Student: The target is a bacterial TfoX N-terminal domain-containing protein, with this sequence: MRKKTNASAVALFWSLAADLMSEHARVVESTIMNGRCLRVGKEFLALVDDKGSGLVVMLSKKRVEELLASGVGQPFAPAGRVFKEWVSVPKPDRRRWRSLLQEGVVSRLADEHGDD

The starting binder is an antibody Fv, with these heavy and light chains: VH: QVQLVQSGAEVKKPGASVKVSCKGSGYDFDNDYMHWVRQAPGQRLEWIGEIYLPFGYAYYNQKFKGRVTLTVDISASTAYMELSSLRSEDTAVYYCARNDKDIRPKRPLAVWGQGTLVTVSS VL: DVVMTQSPLSLPVTPGEPASISCRSSQSLYIEGFKPKLNWYLQKPGQSPQLLIYGVSKRASGVPDRFSGSGSGTDFTLKISRVEAEDVGVYYCMQTVYYPETFGQGTKVEIK

Structure prediction before any mutation:
């Protein structure tokens, strides 16, 4: 039985990740559980789930709510509890995923700069 | 009402293990770290490690290398710290602590548990 | 590990007078473009630590404005403009820039 994966989503994510890491010294590859992810310094930024979640990225609560309301994103709830600052964007789209990843980086870097 | 409630005091012999629980209430148990800190009698606070609650990913102070395990049960809103191969020097009050639920990110340790005294004696 | 060194370790004070506590790190906590992650806690007798100051100079919710923090690089200071009896306890600085996160030795403030 062939293993079901979304190879194009995973490839797209890591292509975008390579660009982010070249642009931002604070963006690094790391590991979480059984997989690879991105961090900004000590903070988790994003991962890709080849089992239907696609891009999973940390954004502000307000942005997550907007993405859920528009239908672009889905709730991220890995243990049945919805995480308010994480959103799943399942459909691979280079422009959209790049924009969301950049927004996540900017948000994490702003947190590193100060409290607001 | 936001609070962290820890399990009760424990008395252990050298070589045993202890597992301290920390139950969160009054706010969402998500998108934050739980930290563990201890204080031996008359000594400074000492950071043990942290666990990222959504994913259960833990990072440890290497001083405790191989003896400490942090875990989380998200469905029970409870974090755990297990310390093994106990020594008399491990006698301390153990605290869980985290940032305020409404503040992103990295506001340090604004919410503390009441502490759990672990006494290690022969 | 980043060693945090507090001075003095014991600080007897007279109520109404100012107090100052120094905290020095063994390496710079400065990261270009970012505020240092240096915090201050008060542990009153028999209690859990409570956050006073975070991000060098920001007061936590409910902390009176007689408490202020300052500093940069390796040198940080907590000041109490007018000490009150309720301010007794042990004060700790903490850095969260580098792993492991580390605390100072504590400064015991008590009424003389």
């Amino acid at each position: 039985m062939r293993k079901k994966t979304n190879a194009s989503a995973v490839a797209l994510f890591w292509s975008l990740a390579a660009d982010l890491m070249s642009e931002h010294a604070r963006v690094v590859e790391s590991t979480i559980m059984n997989g690879r992810c991105l961090r900004v310094g000590k903070e988790f930024l994003a991962l890709v789930d080849d089992k239907g979640s696609g891009l999973v990225v940390m954004l502000s609560k307000k942005r997550v709510e907007e993405l859920l309301a528009s239908g672009v994103g889905q709730p991220f709830a890995p243990a049945g509890r919805v995480f308010k600052e994480w959103v799943s964007v399942p459909k691979p789209d280079r422009r959209r995923w790049r924009s969301l990843l950049q927004e996540g980086v900017v948000s994490r870097l702003a947190d590193e700069h100060g409290d607001d | 009402q936001v609070q962290l409630v820890q399990s009760g005091a424990e008395v252990k012999k050298p070589g045993a293990s202890v597992k301290v629980s920390c139950k969160g209430s009054g706010y969402d148990f998500d998108n934050d770290y739980m930290h563990w800190v201890r204080q031996a009698p008359g000594q400074r606070l000492e950071w043990i490690g942290e666990i990222y609650l959504p994913f259960g990913y833990a990072y440890y102070n290497q001083k405790f290398k191989g003896r400490v395990t942090l875990t989380v049960d998200i469905s029970a809103s409870t974090a755990y710290m297990e310390l093994s191969s106990l020594r008399s020097e491990d006698t301390a009050v153990y605290y869980c602590a985290r940032n305020d639920k409404d503040i992103r990110p990295k506001r340090p340790l604004a919410v503390w548990g009441q502490g759990t005294l672990v006494t290690v004696s022969s | 590990d980043v060693v945090m060194t507090q001075s003095p370790l014991s600080l007897p004070v007279t109520p109404g007078e100012p107090a100052s506590i120094s905290c020095r790190s063994s390496q710079s906590l400065y990261i270009e473009g970012f505020k240092p992650k240096l915090n201050w806690y008060l542990q009153k007798p028999g209690q859990s630590p409570q956050l006073l100051i975070y991000g060098v100079s920001k007061r936590a919710s409910g902390v009176p404005d007689r408490f202020s923090g300052s500093g940069s690089g390796t040198d940080f200071t907590l000041k109490i403009s007018r000490v009150e009896a309720e301010d007794v306890g042990v004060y700790y600085c903490m850095q969260t820039v580098y792993y492991p996160e580390t605390f100072g030795q504590g400064t015991k403030v008590e009424i003389k």

Where do they meet?

Tutor: The heavy chain's CDR-H2 loop covers a hydrophobic target patch that includes Ile32, Met33, Phe44, Phe76 and Trp86. CDR-H1 lies by target Lys84 and Glu85, CDR-H3 reaches Glu43 and Asp111, CDR-L3 meets Lys42, and CDR-L1 rests against the helix bearing Glu112 and His113. Numbering is sequential along each chain. All structures and binding effects here come from computation, not measurement.

Student: What happens with light Val97 to Gln, in CDR-L3?

Tutor: Predicted binding is greatly improved, and this variant becomes the baseline for later substitutions. Both side chains only graze target Lys42, so local contacts don't explain the gain. Elsewhere, heavy Tyr57 gains packing against target Thr31 and Met33 and a hydrogen bond to the Thr31 backbone, while salt bridges from heavy Arg104 to target Glu85 and light Lys37 to target Glu112 disappear. The interface may be settling differently as a whole.

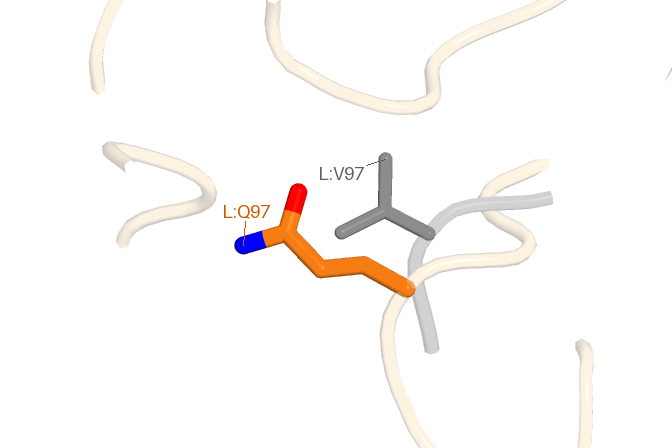
Light Val97 to Gln, with the old side chain gray and the new one orange; target residues, blue in close-ups, are too distant to appear here. Each close-up shows one of several predicted models, with close polar atoms joined by dashes; some don't hold up in repeat predictions, and the text doesn't count them.

Student: And heavy Ile103 to Leu, in CDR-H3?

Tutor: That is expected to hurt badly, so Ile stays. It has no consistent target contact, yet the Leu variant cannot be placed reliably on the target. Contacts offer no explanation, though moving the side chain's branch point might change the loop's shape.

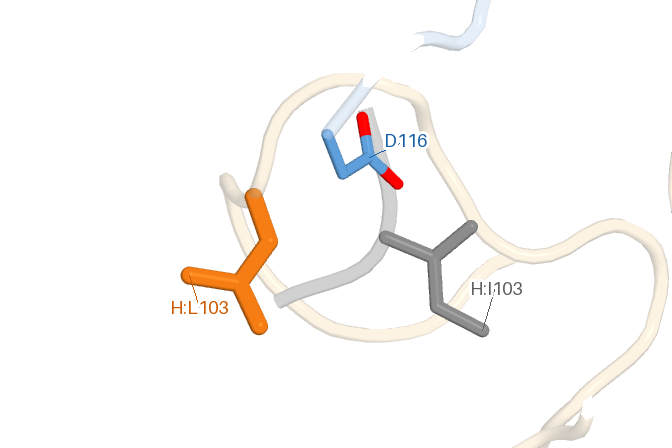
Heavy Ile103 to Leu, overlaid on the earlier design's pose, with target Asp116.

Student: What about light Thr96 to Glu, in CDR-L3?

Tutor: It is predicted to be very harmful and is dropped. Light Thr96 hydrogen-bonds to target Lys42 through its backbone, and with Glu the binding arrangement becomes uncertain. An acid near a lysine sounds attractive, but a longer, charged side chain may disturb the backbone that makes the bond.

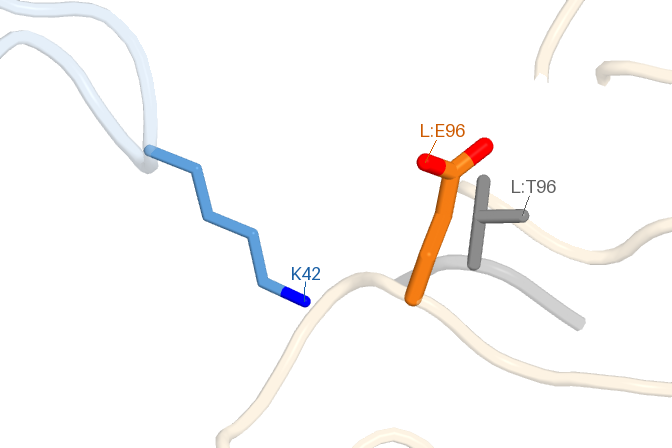
Light Thr96 to Glu, beside target Lys42.

Student: How does heavy Tyr52 to His, in CDR-H2, fare?

Tutor: Predicted binding is sharply reduced, and Tyr remains. It lies against target Phe44 and Trp86 and hydrogen-bonds to Trp86, whereas His yields no dependable complex. The smaller, more polar ring probably cannot supply the same packing and reach.

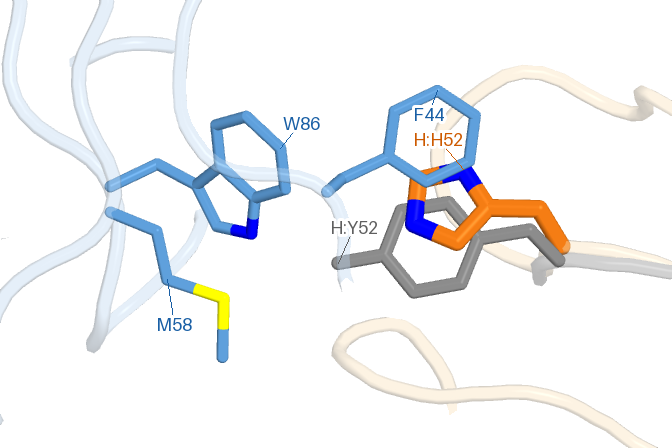
Heavy Tyr52 to His, with target Phe44, Met58 and Trp86.

Student: What does heavy Asp28 to Thr do in CDR-H1?

Tutor: It is expected to hurt a great deal, so the baseline keeps Asp. The acid forms a salt bridge with target Lys84, which neutral Thr cannot make, and the variant's position on the target is unresolved. That charge pair may help anchor the loop.

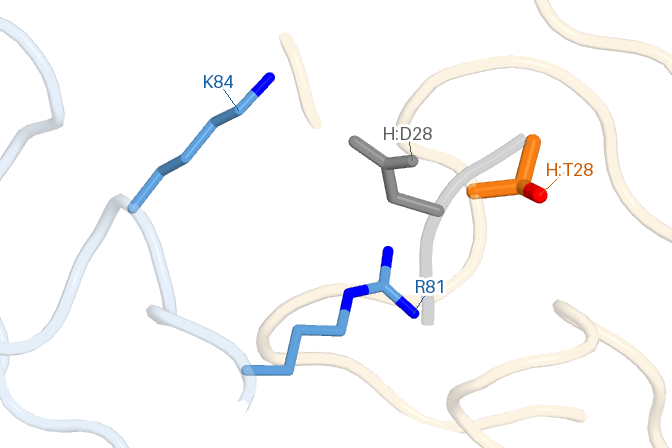
Heavy Asp28 to Thr, near target Arg81 and Lys84.

Student: And heavy Phe55 to Ile, in CDR-H2?

Tutor: This substitution is predicted to be strongly harmful and is set aside. In this baseline, heavy Phe55 nestles among target Ile32, Phe44, Leu47, Phe76 and Trp86. With Ile, no trustworthy binding mode emerges. Both residues are hydrophobic, so the ring's size and flat shape seem to matter.

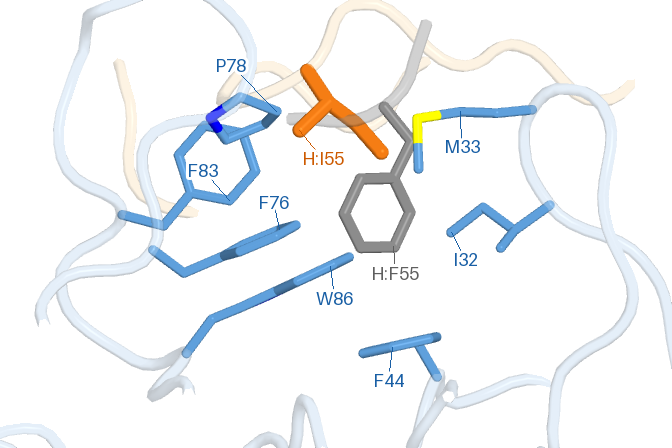
Heavy Phe55 to Ile, among target Ile32, Met33, Phe44, Phe76, Phe83 and Trp86.

Student: What follows from heavy Arg107 to Asp, in CDR-H3?

Tutor: Predicted binding is greatly reduced, so Arg is retained. Although close to the positive charges of target Arg39 and Lys42, it rests against Lys42, hydrogen-bonds to that residue's backbone and forms a salt bridge with Glu43. The Asp variant has no reliable placement. A short acid would plausibly lose those interactions and repel Glu43.

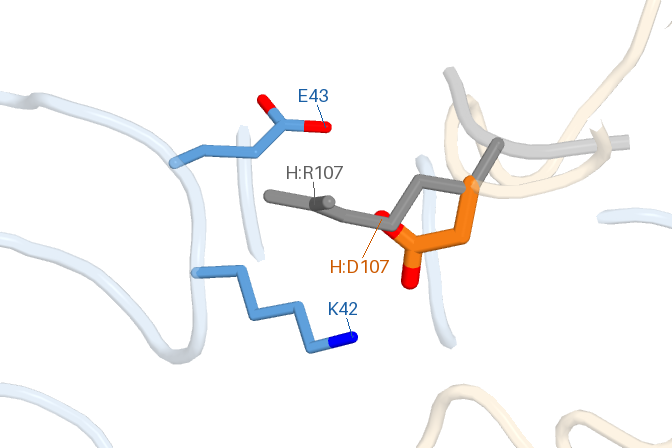
Heavy Arg107 to Asp, with target Lys42 and Glu43.

Student: How about light Phe34 to Val, in CDR-L1?

Tutor: It is expected to help, and it joins light Gln97 in the baseline. Phe touches target Leu109, Glu112 and His113, while Val keeps only Glu112. However, light Lys35 now makes a backbone-to-backbone hydrogen bond with Glu112, and light Ile31 meets target Arg26. The smaller side chain may let the loop fit the helix better. The gain comes despite heavy Tyr33 losing its hydrogen bond to the target Lys42 backbone and heavy Tyr57 losing its contacts with target Thr31.

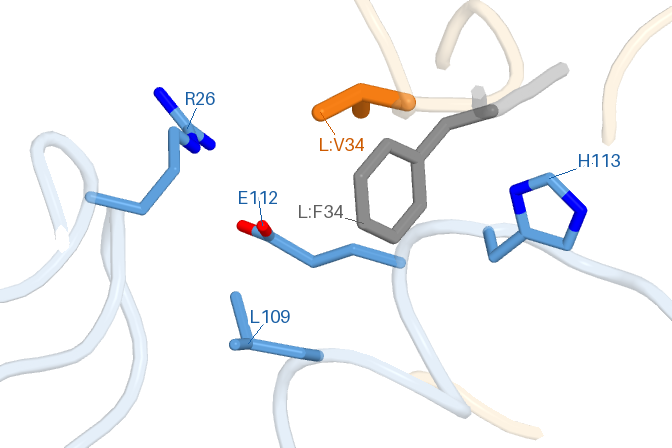
Light Phe34 to Val, with target Arg26, Leu109, Glu112 and His113.

Student: What is the result of heavy Tyr52 to Arg?

Tutor: Predicted binding is much reduced, and the baseline stands. Arg still touches target Phe44 and adds a hydrogen bond to the Lys42 backbone, but it gives up the packing and hydrogen bond with Trp86 and brings a positive charge near target Arg39. New contacts from heavy Asn31 and Pro54 to Trp86, and from the heavy Ile74 backbone to target Arg81, apparently cannot compensate.

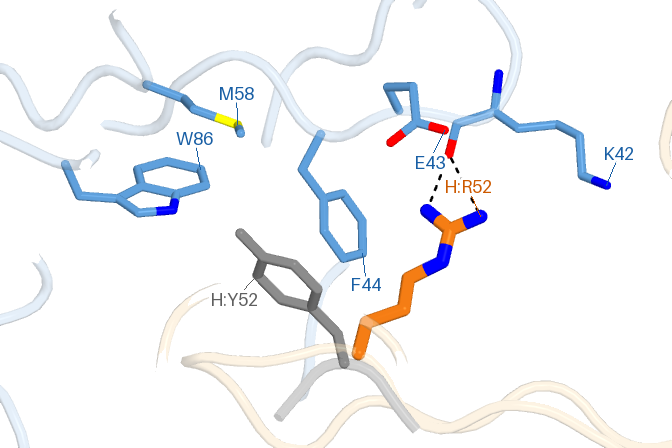
Heavy Tyr52 to Arg, with target Lys42, Glu43, Phe44, Met58 and Trp86.

Student: And the round with heavy Phe55 to Trp?

Tutor: It is predicted to be harmless, with no clear advantage, so Phe stays. Trp preserves the contacts with target Ile32, Phe76, Phe83 and Trp86 and trades Met33 for Leu47, while heavy Asp30 gains a salt bridge with target Lys84. The patch seems to accept either aromatic side chain.

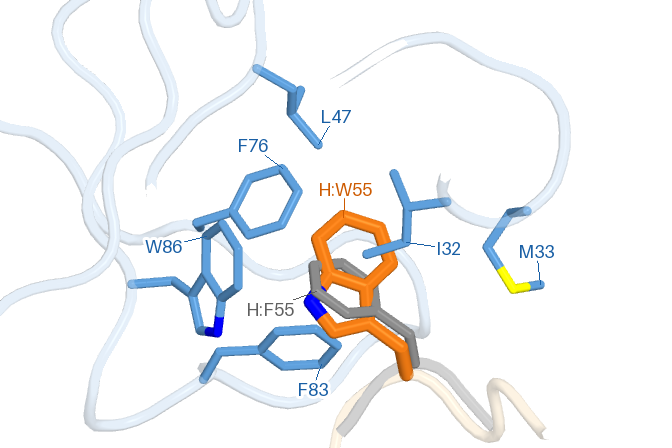
Heavy Phe55 to Trp, among target Ile32, Met33, Leu47, Phe76, Phe83 and Trp86.

Student: What about heavy Arg107 to Lys?

Tutor: That is expected to hurt and is not carried forward. Lys preserves the charge but makes no lasting target contact, whereas Arg engages target Lys42 and Glu43. Together with the Asp result, this suggests that positive charge is only part of the requirement. Arginine's broad guanidinium group can donate hydrogen bonds in several directions within a plane, which may suit these neighbouring partners.

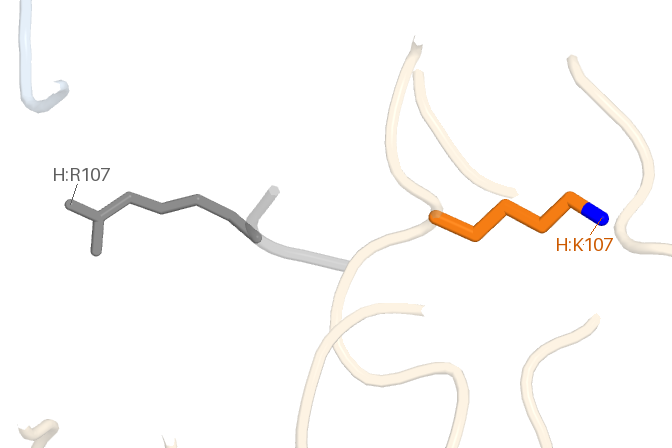
Heavy Arg107 to Lys, with the old binder overlaid on the new pose and no target residue near enough to draw.

Student: How does heavy Tyr33 to Glu, in CDR-H1, turn out?

Tutor: The substitution is predicted to be harmful, so Tyr is kept. In this baseline it only brushes target Arg39, Lys42, Glu43 and Phe44. Glu puts a negative charge close to Glu43, and that repulsion may outweigh a new salt bridge from heavy Lys106 to Glu43 and a backbone hydrogen bond from heavy Ile74 to target Arg81.

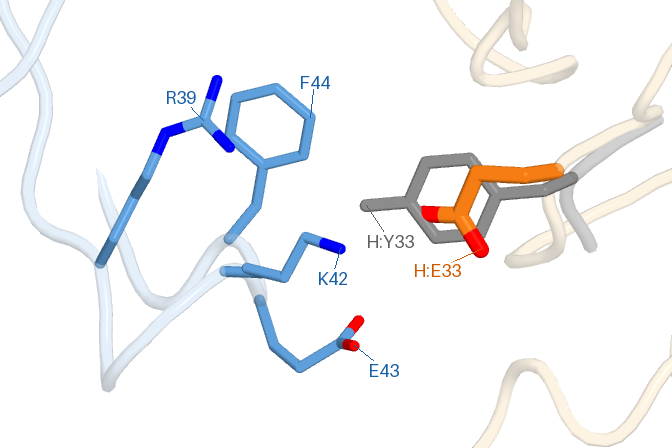
Heavy Tyr33 to Glu, near target Arg39, Lys42, Glu43 and Phe44.

Student: And heavy Tyr57 to Trp, in CDR-H2?

Tutor: Predicted binding is reduced, leaving the baseline as it is. Tyr sits against target Ile32 and Met33, while Trp contacts Ile32 and Phe44. Heavy Pro105 picks up target Glu43, but heavy Phe55 loses Ile32. The bulkier ring may interfere with its neighbour's fit.

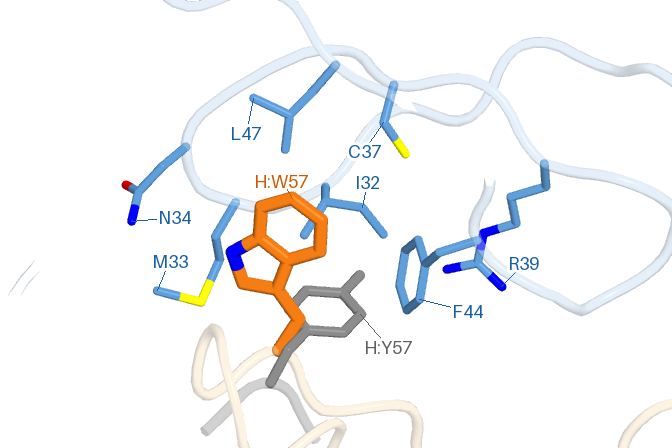
Heavy Tyr57 to Trp, with target residues including Ile32, Met33, Arg39, Phe44 and Leu47.

Student: What does heavy Phe55 to Ile do on the current baseline?

Tutor: Again it is expected to hurt severely, and Phe remains. This time the contacts can be compared: Ile holds on to target Ile32, Met33 and Phe83 but loses Phe76 and Trp86. Phe and Trp both reach those aromatic residues, which suggests that reaching them is central to this position's role.

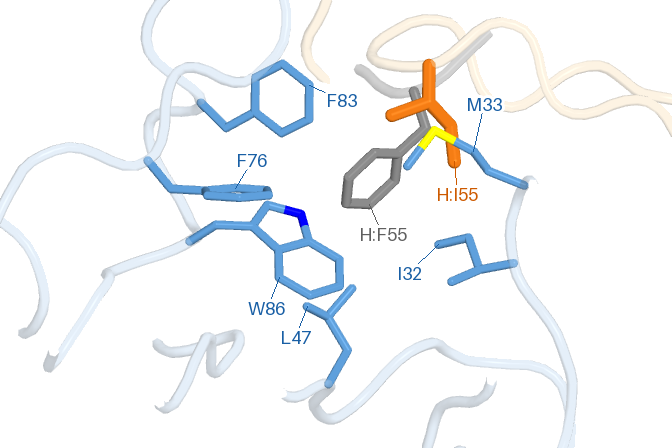
Heavy Phe55 to Ile, with target Ile32, Met33, Leu47, Phe76, Phe83 and Trp86.

Student: What happens with heavy Arg104 to Ser, in CDR-H3?

Tutor: It is predicted to be harmful and is not adopted. Arg leans on target Asp111, which Ser scarcely reaches. Lost length is a likely cause, and removing a positive charge near an acid may contribute, although they form no salt bridge in the baseline.

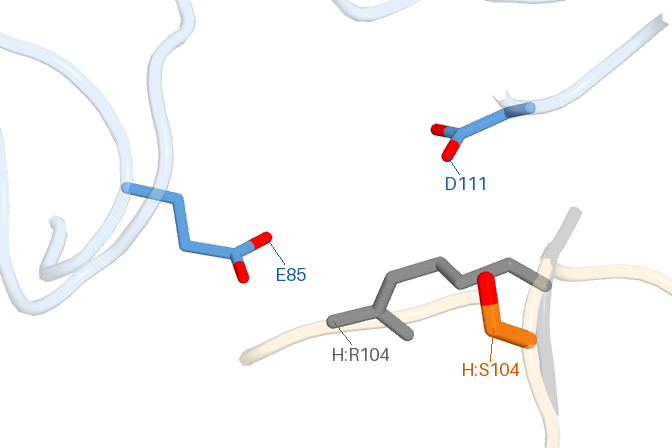
Heavy Arg104 to Ser, with target Glu85 and Asp111.

Student: And heavy Tyr52 to Lys?

Tutor: Predicted binding is heavily reduced, so Tyr stays. Where Tyr engages target Phe44 and Trp86, Lys leaves the complex too uncertain to describe. Considered alongside His and Arg, this points to a need for tyrosine's combination of a broad ring and a well-placed hydroxyl.

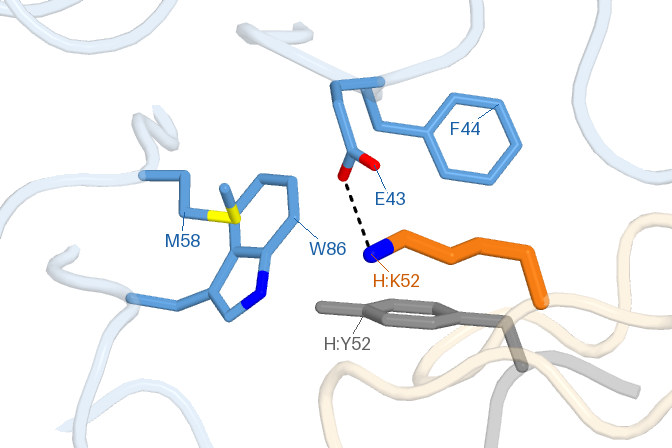
Heavy Tyr52 to Lys, with target Glu43, Phe44, Met58 and Trp86.

Student: Which design comes out best overall?

Tutor: The one combining light Val97 to Gln with light Phe34 to Val. Its predicted binding is greatly improved over the start, and its interface is modelled with confidence. Its sequence is: VH: QVQLVQSGAEVKKPGASVKVSCKGSGYDFDNDYMHWVRQAPGQRLEWIGEIYLPFGYAYYNQKFKGRVTLTVDISASTAYMELSSLRSEDTAVYYCARNDKDIRPKRPLAVWGQGTLVTVSS VL: DVVMTQSPLSLPVTPGEPASISCRSSQSLYIEGVKPKLNWYLQKPGQSPQLLIYGVSKRASGVPDRFSGSGSGTDFTLKISRVEAEDVGVYYCMQTQYYPETFGQGTKVEIK

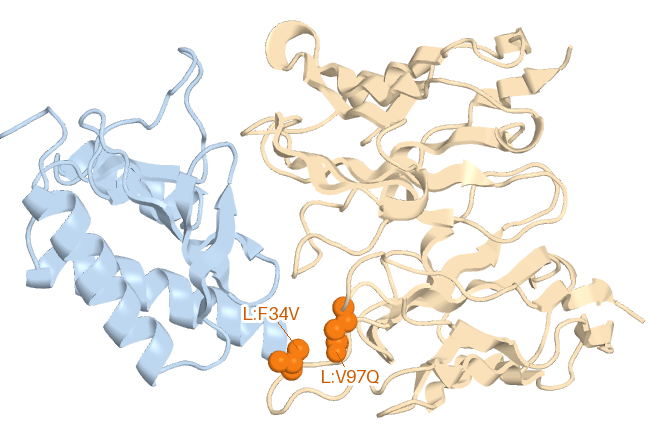
The whole final complex, with the target pale blue, the binder pale orange, and the changed side chains, light Gln97 and Val34, as orange spheres.

Student: So what does this target want from a binder?

Tutor: The predictions favor aromatic side chains over its hydrophobic patch: Tyr at heavy 52 against target Phe44 and Trp86, Phe or Trp at heavy 55 reaching Phe76 and Trp86, and Tyr at heavy 57 against Ile32 and Met33. Around that core, they favor heavy Asp28 by target Lys84, heavy Arg107 by target Lys42 and Glu43, and heavy Arg104 by target Asp111. In the light chain, they prefer Thr96, whose backbone bonds to target Lys42, polar Gln97 and compact Val34.

They argue against His or a basic residue at heavy 52, Ile at heavy 55, Trp at heavy 57, and acids at heavy 33, heavy 107 or light 96. Even conservative substitutions deserve caution, since Leu at heavy 103 and Lys at heavy 107 are both expected to hurt.